# Fitting an antibody to a Streptomyces toxin-2 domain

This site asks a binder to cover greasy side chains while satisfying the charges beside them. The target, a Streptomyces protein containing a restriction endonuclease fold toxin-2 domain, presents hydrophobic helix and strand surfaces interspersed with acids, bases and backbone polar groups. Burying the first kind of surface generally pays, while burying the second without partners is costly.

Target sequence: MVDGVRDTEGMAVEAKFVKRPGSTYRNLDDLENGDNFQEKVLHKKDEKELYKYKAAIEYPAHAGRLRGVEVATNDPDAVPYWDALLVAHGVNGYSRHVP

Starting antibody Fv: VH: QVQLVQSGAEVKKPGSSVKVSCKASGGDVGFFLISWVRQAPGQGLEWMGWILIINGSTNYAQKFQGRVIITADESSNTAYMELNSLKSEDTAVYYCAKKMVTTDEDVDPDDDNNKDIWGQGTMVTVSS VL: DIVLTQTPLSLPVSLGDQASISCRSSQSVKTLSGVTLLHWYLQKPGQSPKLLIYKVSNRYSGVPDRFSGSGSGTDFTLKISRVEAEDLGVYFCSQLDPVLRVTFGAGTKLELK

Folding the sequences together gives this model.
């Protein structure tokens, strides 16, 4: 196995762990199709968090030292959700499943 | 600066598979989300799926689910699209693309995240 | 799934004409922040598509100001105020949904009369 999946240097790590993996609104189906109020509130909160990550990456004192954010999660369904949100908001980063 | 360079044209027989490569360069390319799009001769554009290079995370179009496999080699900044069980109607130019996707209000067009870049295309011909 | 319907499919013009191309979405699609990721592309023969207009109405870098985009909800329009020879080709609208799935319109061929 090759440990070349990511360069960990310069990545801020954000932990998003839940009690019941696979049972949250953080997945592609609910992001694409979700219609209930609680889903929308969660997704809006996650979007606000993304602005904090972007501000940290772009902050001049971090220039050249902070490449982006890694969202570590114990929910594999949330990985593409976070990846889509990060990309859509122009935030350098990715999500990683940590069992 | 930012470039997507694809592998060369291929001629394939029905029932076989094809694997097209797309090498990204000119930026912090691990963070690129690469879409695969095809275009049959004289036809429109058809999205197949995307991959985030750094972690290999994918999302597939329903039409291609089960036939297409999109992968990435982050150490070489290369995405791959493999299409299996080829038929003559799979004859098309296959593109990889980093599309403009940001929702931000203030967009710097010189920021790599805000660039819209397409590979040169790879013609795949499926004929007996 | 989203369907984008472009009209007309073929648009014959003389150089200097105004051209107008319509793209209608089968449903209104916005990100949670209310942004519509509706883009317009031009594809010239033998080339890959090139972005002209992003997010409904914003001109991409290097795109002349004779190109403009407008619309909201499900109805979108690309206008060219004075068609030049370099504008000939096939125009596609494209829309991304919140999970960045992509839909394309069938295309509008802008061609000389």
């Amino acid at each position: 196995m090759v440990d070349g999946v990511r360069d960990t240097e310069g990545m801020a790590v954000e932990a998003k762990f839940v009690k019941r993996p696979g049972s949250t609104y953080r997945n592609l189906d609910d992001l694409e199709n979700g219609d209930n109020f609680q889903e929308k509130v969660l997704h809006k909160k996650d979007e606000k968090e993304l602005y904090k990550y972007k501000a940290a990456i772009e902050y001049p004192a971090h220039a050249g030292r902070l490449r982006g954010v890694e969202v570590a999660t114990n929910d594999p369904d949330a990985v593409p959700y976070w990846d889509a949100l990060l990309v859509a908001h122009g935030v350098n980063g990715y999500s990683r499943h940590v069992p | 600066q930012v470039q997507l360079v694809q592998s060369g044209a291929e001629v394939k027989k029905p029932g076989s598979s094809v694997k097209v490569s797309c090498k990204a360069s000119g930026g912090d390319v691990g963070f690129f989300l690469i879409s695969w799009v095809r275009q049959a001769p004289g036809q429109g554009l058809e999205w197949m799926g995307w991959i985030l290079i750094i972690n290999g995370s994918t999302n597939y179009a329903q039409k291609f689910q089960g036939r297409v496999i999109i992968t990435a080699d982050e150490s070489s900044n290369t995405a791959y699209m493999e299409l299996n069980s080829l038929k003559s109607e799979d004859t098309a130019v296959y593109y990889c693309a980093k599309k403009m996707v940001t929702t931000d209000e203030d967009v710097d067009p010189d920021d790599d995240n805000n660039k819209d870049i397409w590979g040169q295309g790879t013609m795949v011909t499926v004929s007996s | 799934d989203i369907v984008l319907t472009q009209t007309p499919l073929s648009l014959p013009v003389s150089l200097g004409d105004q051209a107008s191309i319509s793209c209608r979405s089968s449903q209104s699609v916005k990100t949670l922040s209310g942004v519509t990721l509706l883009h317009w592309y031009l594809q010239k023969p033998g080339q890959s598509p090139k972005l002209l207009i992003y997010k409904v109405s914003n001109r991409y870098s290097g795109v002349p100001d004779r190109f403009s985009g407008s619309g909201s909800g499900t109805d979108f329009t690309l206008k060219i105020s004075r068609v030049e020879a370099e504008d000939l080709g096939v125009y596609f609208c494209s829309q991304l949904d919140p999970v960045l799935r992509v839909t394309f319109g069938a295309g509008t061929k802008l061609e000389l009369k």

All structures and effects here come from computation, and none from experiment. Numbering runs sequentially along each chain. Antibody residues are marked heavy or light, and all others belong to the target. Each round modifies the current lead, initially the starting Fv.

## Round 1: heavy L52M/N55W/S57V

With heavy L52M/N55W/S57V, the antibody is expected to be a much weaker binder. In the starting design, heavy Leu52 rests against Asp83 and Tyr94, heavy Asn55 and Ser57 hydrogen-bond to Asp83, and heavy Asn55 also bonds to the Ser95 backbone. The variant has no reliable pose, plausibly because hydrophobic replacements deprive the carboxylate of its partners.

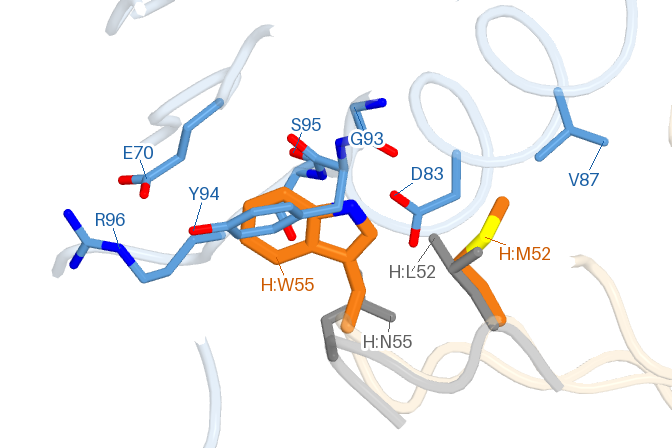
Heavy N55W/L52M overlaid on the earlier pose near Asp83, Tyr94 and Ser95, with old side chains gray, new ones orange and target residues blue. Throughout, dashed lines are the polar contacts of just the one model drawn; some don't hold up in repeat predictions, and the text doesn't count them.

## Round 2: heavy T103V/N113R, light P98V

Heavy T103V/N113R with light P98V is expected to give a stronger binder and becomes the current lead. Heavy Val103 keeps the backbone hydrogen bond to Ala88 and adds packing on His89. Heavy Arg113 gives up the asparagine's bond to Asn92 but keeps the one to the Gly90 backbone and now lies against that residue. Light Val98, like the proline, covers Leu31. The extra packing may explain the shared gain.

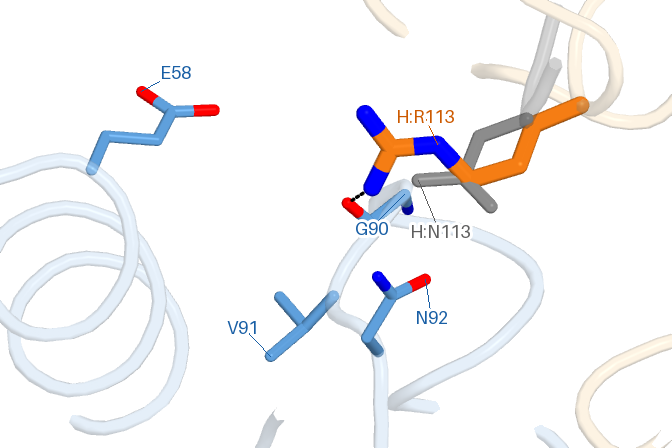
Heavy N113R near Glu58, Gly90 and Asn92.

## Round 3: heavy G30R/F31Y, heavy M100Q

Heavy G30R/F31Y/M100Q is expected to make a stronger binder and takes over as the current lead. The contacts do not show why. Heavy Arg30 only grazes Arg67, and heavy position 100 has no lasting contact before or after. Heavy Tyr31 keeps the phenylalanine's packing on Asn92 and Gly93 but loses Met11 and Arg67, while heavy Asp28 loses its salt bridge to Arg67.

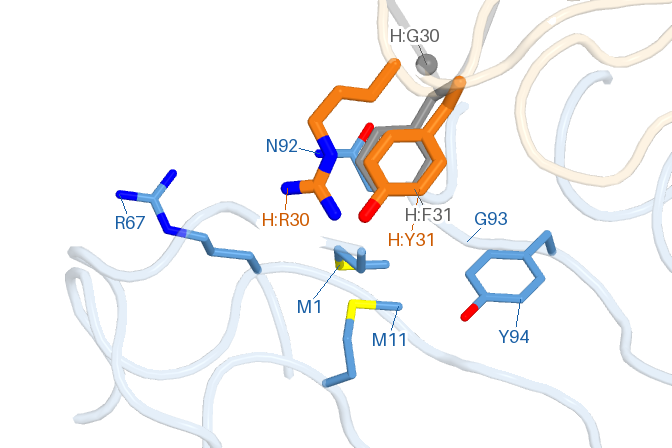
Heavy F31Y/G30R near Met11, Arg67, Asn92 and Gly93.

## Round 4: heavy D28F/S57E, light S33L

A much weaker binder is expected from heavy D28F/S57E with light S33L. No dependable pose emerges. In the current lead, heavy Asp28 has no stable contact, light Ser33 bonds to Glu47 through its backbone, and heavy Ser57 sits against Pro80 while bonding to Asp83. A glutamate there would probably crowd the helix and repel Asp83.

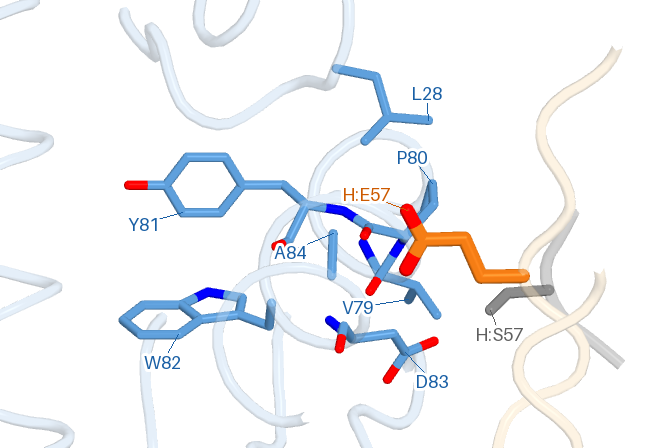
Heavy S57E overlaid on the earlier pose near Val79, Pro80 and Asp83.

## Round 5: heavy Y31F/T58R, light L32T

Heavy Y31F/T58R plus light L32T is expected to be a weaker binder. Heavy Phe31 regains Met11, and heavy Arg58 stays as peripheral as the threonine. Light Thr32 exchanges the leucine's packing on Leu31, His43 and Glu47 for hydrogen bonds to Lys44 and Glu47. Heavy Trp50 and Ser57 also leave Pro80, so lost packing may outweigh the polar gains.

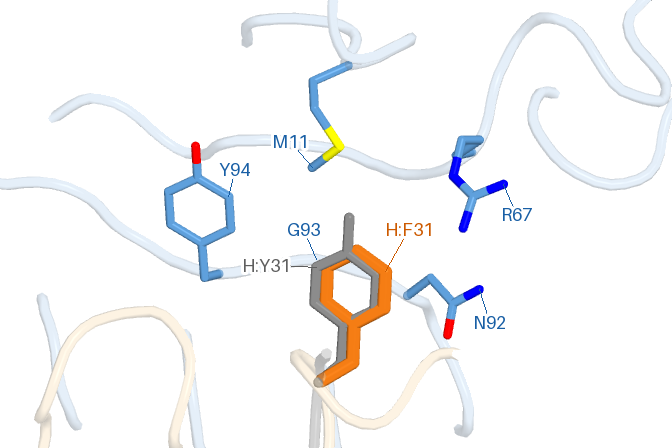
Heavy Y31F near Met11, Asn92 and Gly93.

## Round 6: heavy Y31F/L52N, light L100I

Combining heavy Y31F/L52N with light L100I is expected to produce a stronger binder, which becomes the current lead. Heavy Phe31 extends beyond the tyrosine's contacts to Met11, Arg67 and Tyr94. Heavy Asn52 gives up the leucine's packing on Tyr94 but hydrogen-bonds to Asp83, a natural match for an amide. Light Ile100 covers Ala84 and Val87 as leucine did.

Elsewhere, heavy Arg30 now reaches Tyr94 and the Glu9 backbone, and heavy Thr102 bonds to the Gly90 backbone. No single replacement can claim the gain.

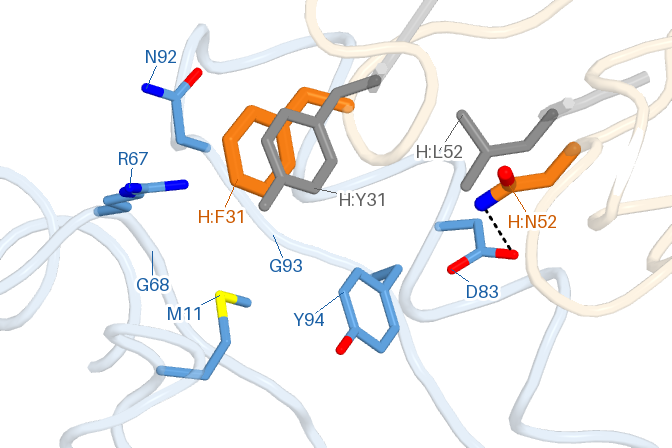
Heavy Y31F/L52N near Met11, Arg67, Asp83 and Tyr94.

## Round 7: heavy T102V, light K30R/I100S

Heavy T102V with light K30R/I100S is expected to be a much weaker binder. Lacking a hydroxyl, heavy Val102 loses the threonine's bonds to the Ala88 and Gly90 backbone. Light Ser100 still touches Ala84 and Val87 and adds backbone bonds to Ala84 and Ala88, but offers less hydrophobic surface than isoleucine. Light position 30 stays out of steady contact. The pose also shifts, blurring the cause.

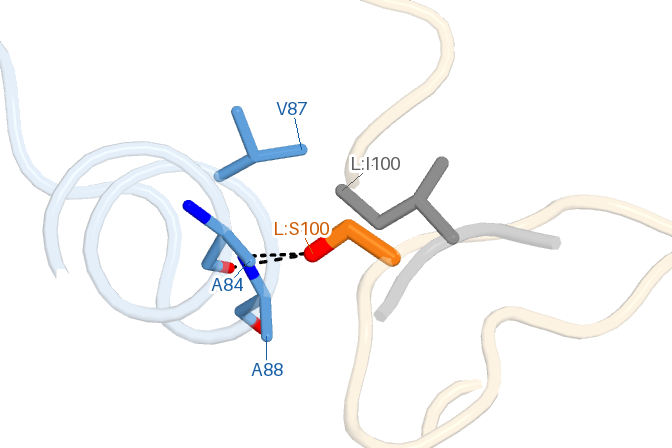
Light I100S near Ala84, Val87 and Ala88.

## Round 8: heavy I54L, light V98I/I100V

The conservative set of heavy I54L and light V98I/I100V is expected to yield a weaker binder. Heavy Leu54 still meets Tyr94 and light Ile98 still meets Leu31, but the shorter light Val100 no longer reaches Val87. The bonds from heavy Arg30 to Glu9 and heavy Thr102 to Gly90 also disappear, suggesting sensitivity to small changes in shape.

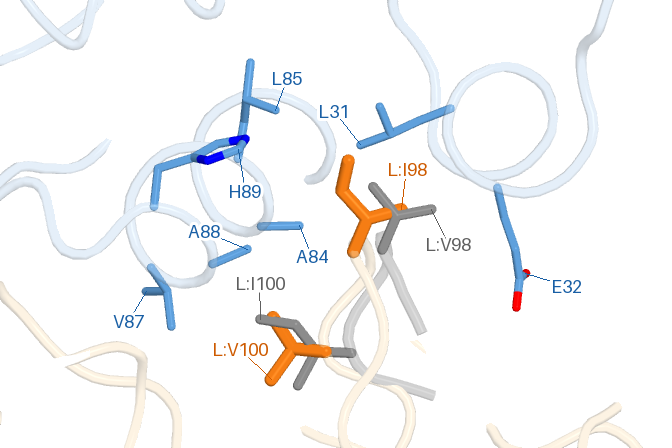
Light V98I/I100V near Leu31, Ala84 and Val87.

## Round 9: heavy R30G/T102N/R113N

Heavy R30G/T102N/R113N leaves what is expected to be a much weaker binder. Heavy Gly30 loses Glu9 and Tyr94, and heavy Asn102, though polar, does not reproduce the threonine's backbone bonds. In the current lead, heavy Arg113 forms a salt bridge with Glu58 and holds Gly90, whereas asparagine merely brushes Asn92. The arginines' reach and the threonine's geometry may all matter.

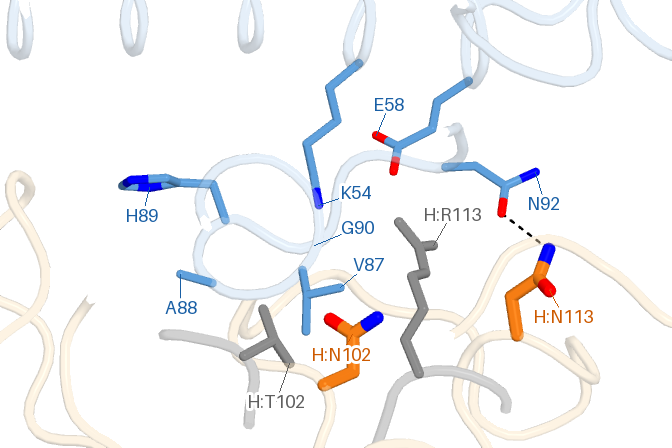
Heavy T102N/R113N near Glu58, Ala88, Gly90 and Asn92.

## Round 10: heavy S57N/T58W, light V98M

For heavy S57N/T58W with light V98M, the expectation is a much weaker binder. Heavy Asn57 retains Asp83 and Pro80 but loses the serine's contact with Val79. Heavy Trp58 finds no steady partner, and light Met98 stays on Leu31. Nearby, heavy Trp50, Asn52 and Asn59 lose packing on Pro80, Asp83 and Leu28, respectively, so added bulk may unseat this loop.

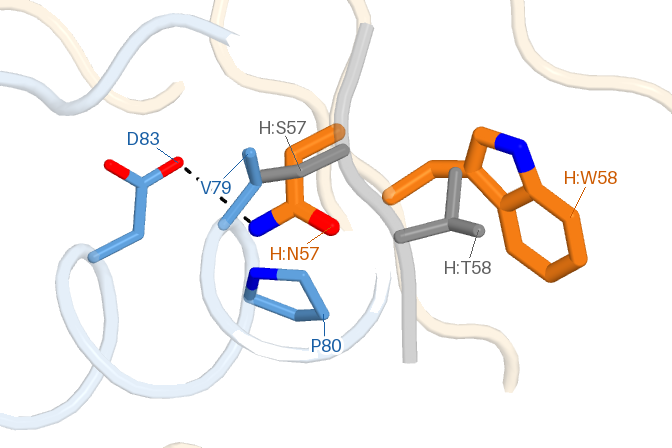
Heavy S57N/T58W near Val79, Pro80 and Asp83.

## Round 11: heavy R30G/N52L, light I100L

Restoring starting residues through heavy R30G/N52L and light I100L is expected to give a much weaker binder. Heavy Gly30 again forfeits Glu9 and Tyr94. Heavy Leu52 recovers Tyr94 but lies against Asp83 without the asparagine's hydrogen bond. Light Leu100 keeps Ala84 and Val87, so the heavy-chain changes look the likelier cause.

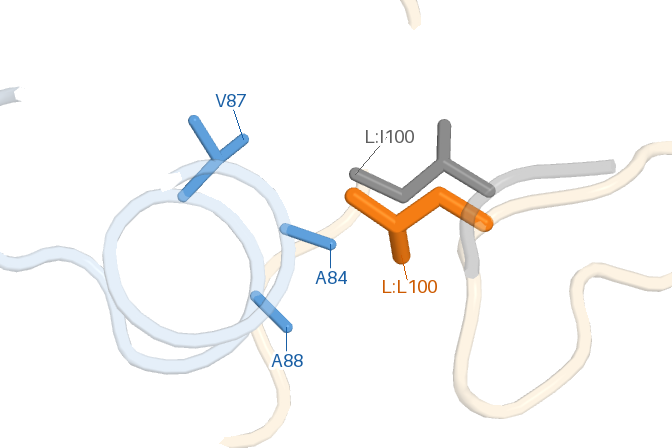
Light I100L near Ala84, Val87 and Ala88.

## Round 12: light S33P/D97E/I100L

Light S33P/D97E/I100L is expected to be a weaker binder. Light position 33 only skims His89 either way. Light Glu97 keeps the aspartate's unfavorable charge beside Glu32 while losing its packing there. Light Leu100 adds Ala88, but heavy Thr102 loses its bond to Gly90, which may offset that gain.

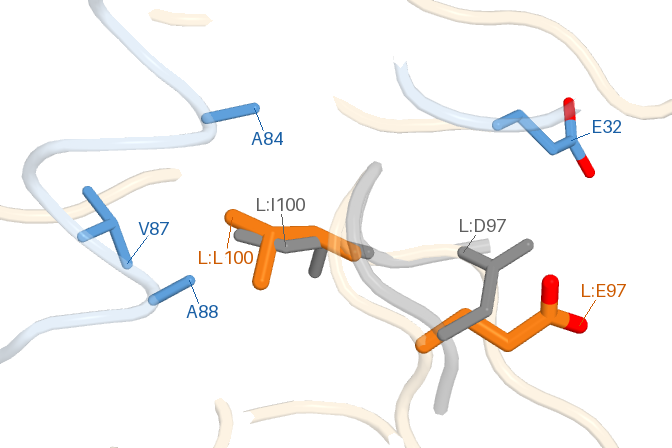
Light I100L/D97E near Glu32, Ala84, Val87 and Ala88.

## Round 13: heavy F31M/R113A, light D97T

A weaker binder is expected with heavy F31M/R113A and light D97T. Heavy Met31 keeps Met11, Asn92 and Gly93 but misses Arg67 and Tyr94, which the ring reached. Heavy Ala113 abandons Glu58 and Gly90. Light Thr97 removes the repulsion with Glu32 along with most of the contact, and any relief apparently falls short of the losses.

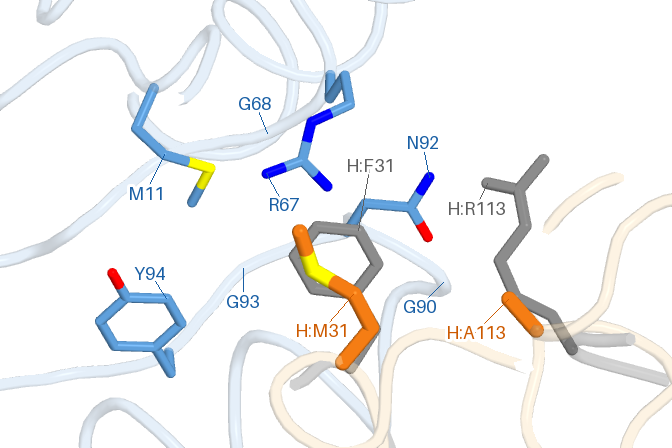
Heavy F31M/R113A near Met11, Arg67, Gly90 and Tyr94.

## Round 14: heavy N52T/T102V, light R101S

With heavy N52T/T102V and light R101S, the design is expected to be a weaker binder. Heavy Thr52 touches Asp83 without hydrogen-bonding, heavy Val102 trades the backbone bonds for packing on Gly90, and light Ser101 loses the arginine's salt bridge to Glu32. The drop is milder than in round 7, suggesting that heavy T102V alone does not explain that larger loss.

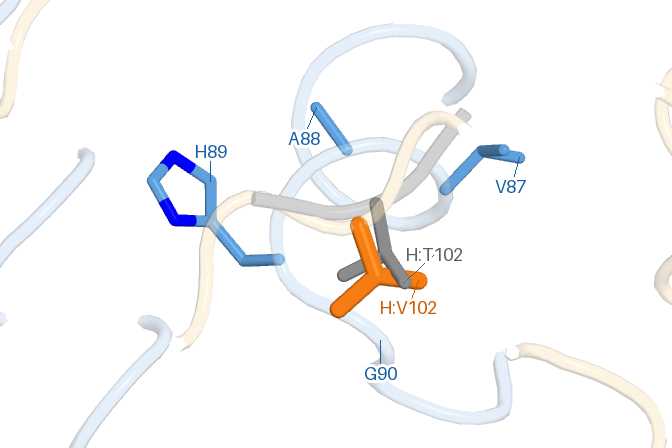
Heavy T102V near Ala88, His89 and Gly90.

## Round 15: heavy R30P, light V98L/I100F

Heavy R30P together with light V98L/I100F is expected to make a much weaker binder. Its pose is too uncertain for contacts to be read. Proline cannot supply the bond from heavy Arg30 to Glu9, and the larger light-chain residues may crowd Leu31, Ala84 and Val87, where valine and isoleucine fit.

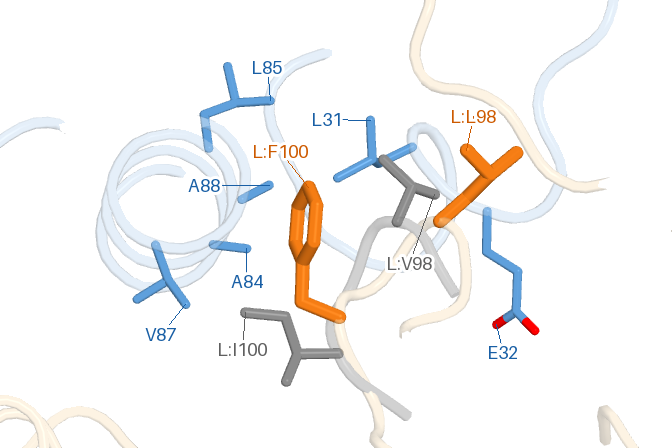
Light I100F/V98L overlaid on the earlier pose near Leu31, Ala84 and Val87.

## The resulting design

The best design comes from round 6 and carries heavy G30R/L52N/M100Q/T103V/N113R and light P98V/L100I. Its interface is modelled with confidence, and it is expected to be a much stronger binder than the starting Fv.

Final sequence: VH: QVQLVQSGAEVKKPGSSVKVSCKASGGDVRFFLISWVRQAPGQGLEWMGWINIINGSTNYAQKFQGRVIITADESSNTAYMELNSLKSEDTAVYYCAKKQVTVDEDVDPDDDRNKDIWGQGTMVTVSS VL: DIVLTQTPLSLPVSLGDQASISCRSSQSVKTLSGVTLLHWYLQKPGQSPKLLIYKVSNRYSGVPDRFSGSGSGTDFTLKISRVEAEDLGVYFCSQLDVVIRVTFGAGTKLELK

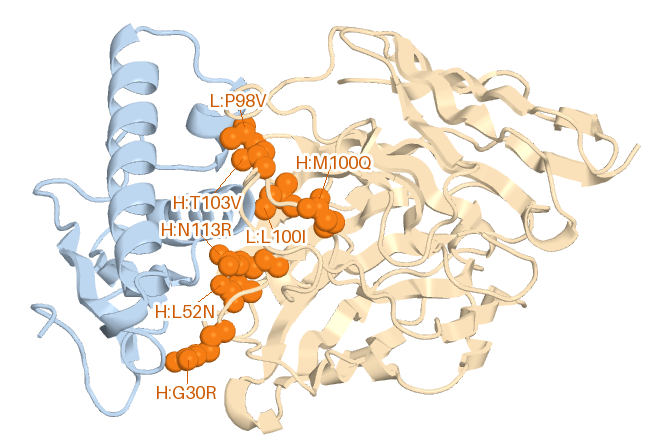
The whole final complex, with the target pale blue, the antibody pale orange and side chains that differ from the start as orange spheres.

## What this target wants

Since replacements always come in groups, individual preferences are inferences. Around Asp83, the predictions favor compact hydrogen-bond donors: heavy Asn52, Asn55 and Ser57. The strand around Tyr94 suits heavy Phe31 and Ile54, with heavy Arg30 reaching the Glu9 backbone. From Ala88 to Gly90, they favor the hydroxyl of heavy Thr102 beside the backbone bond and packing of heavy Val103.

The helical patches suit medium-sized aliphatic residues, with light Val98 and Val99 on Leu31 and light Ile100 across Ala84 and Val87. Charges are matched by heavy Arg113 at Glu58, heavy Asp104 at Lys54 and light Arg101 at Glu32.

The predictions disfavor sets that put bulky or acidic residues near Asp83, remove these arginines or the heavy Thr102 hydroxyl, or place serine, valine or phenylalanine at light position 100.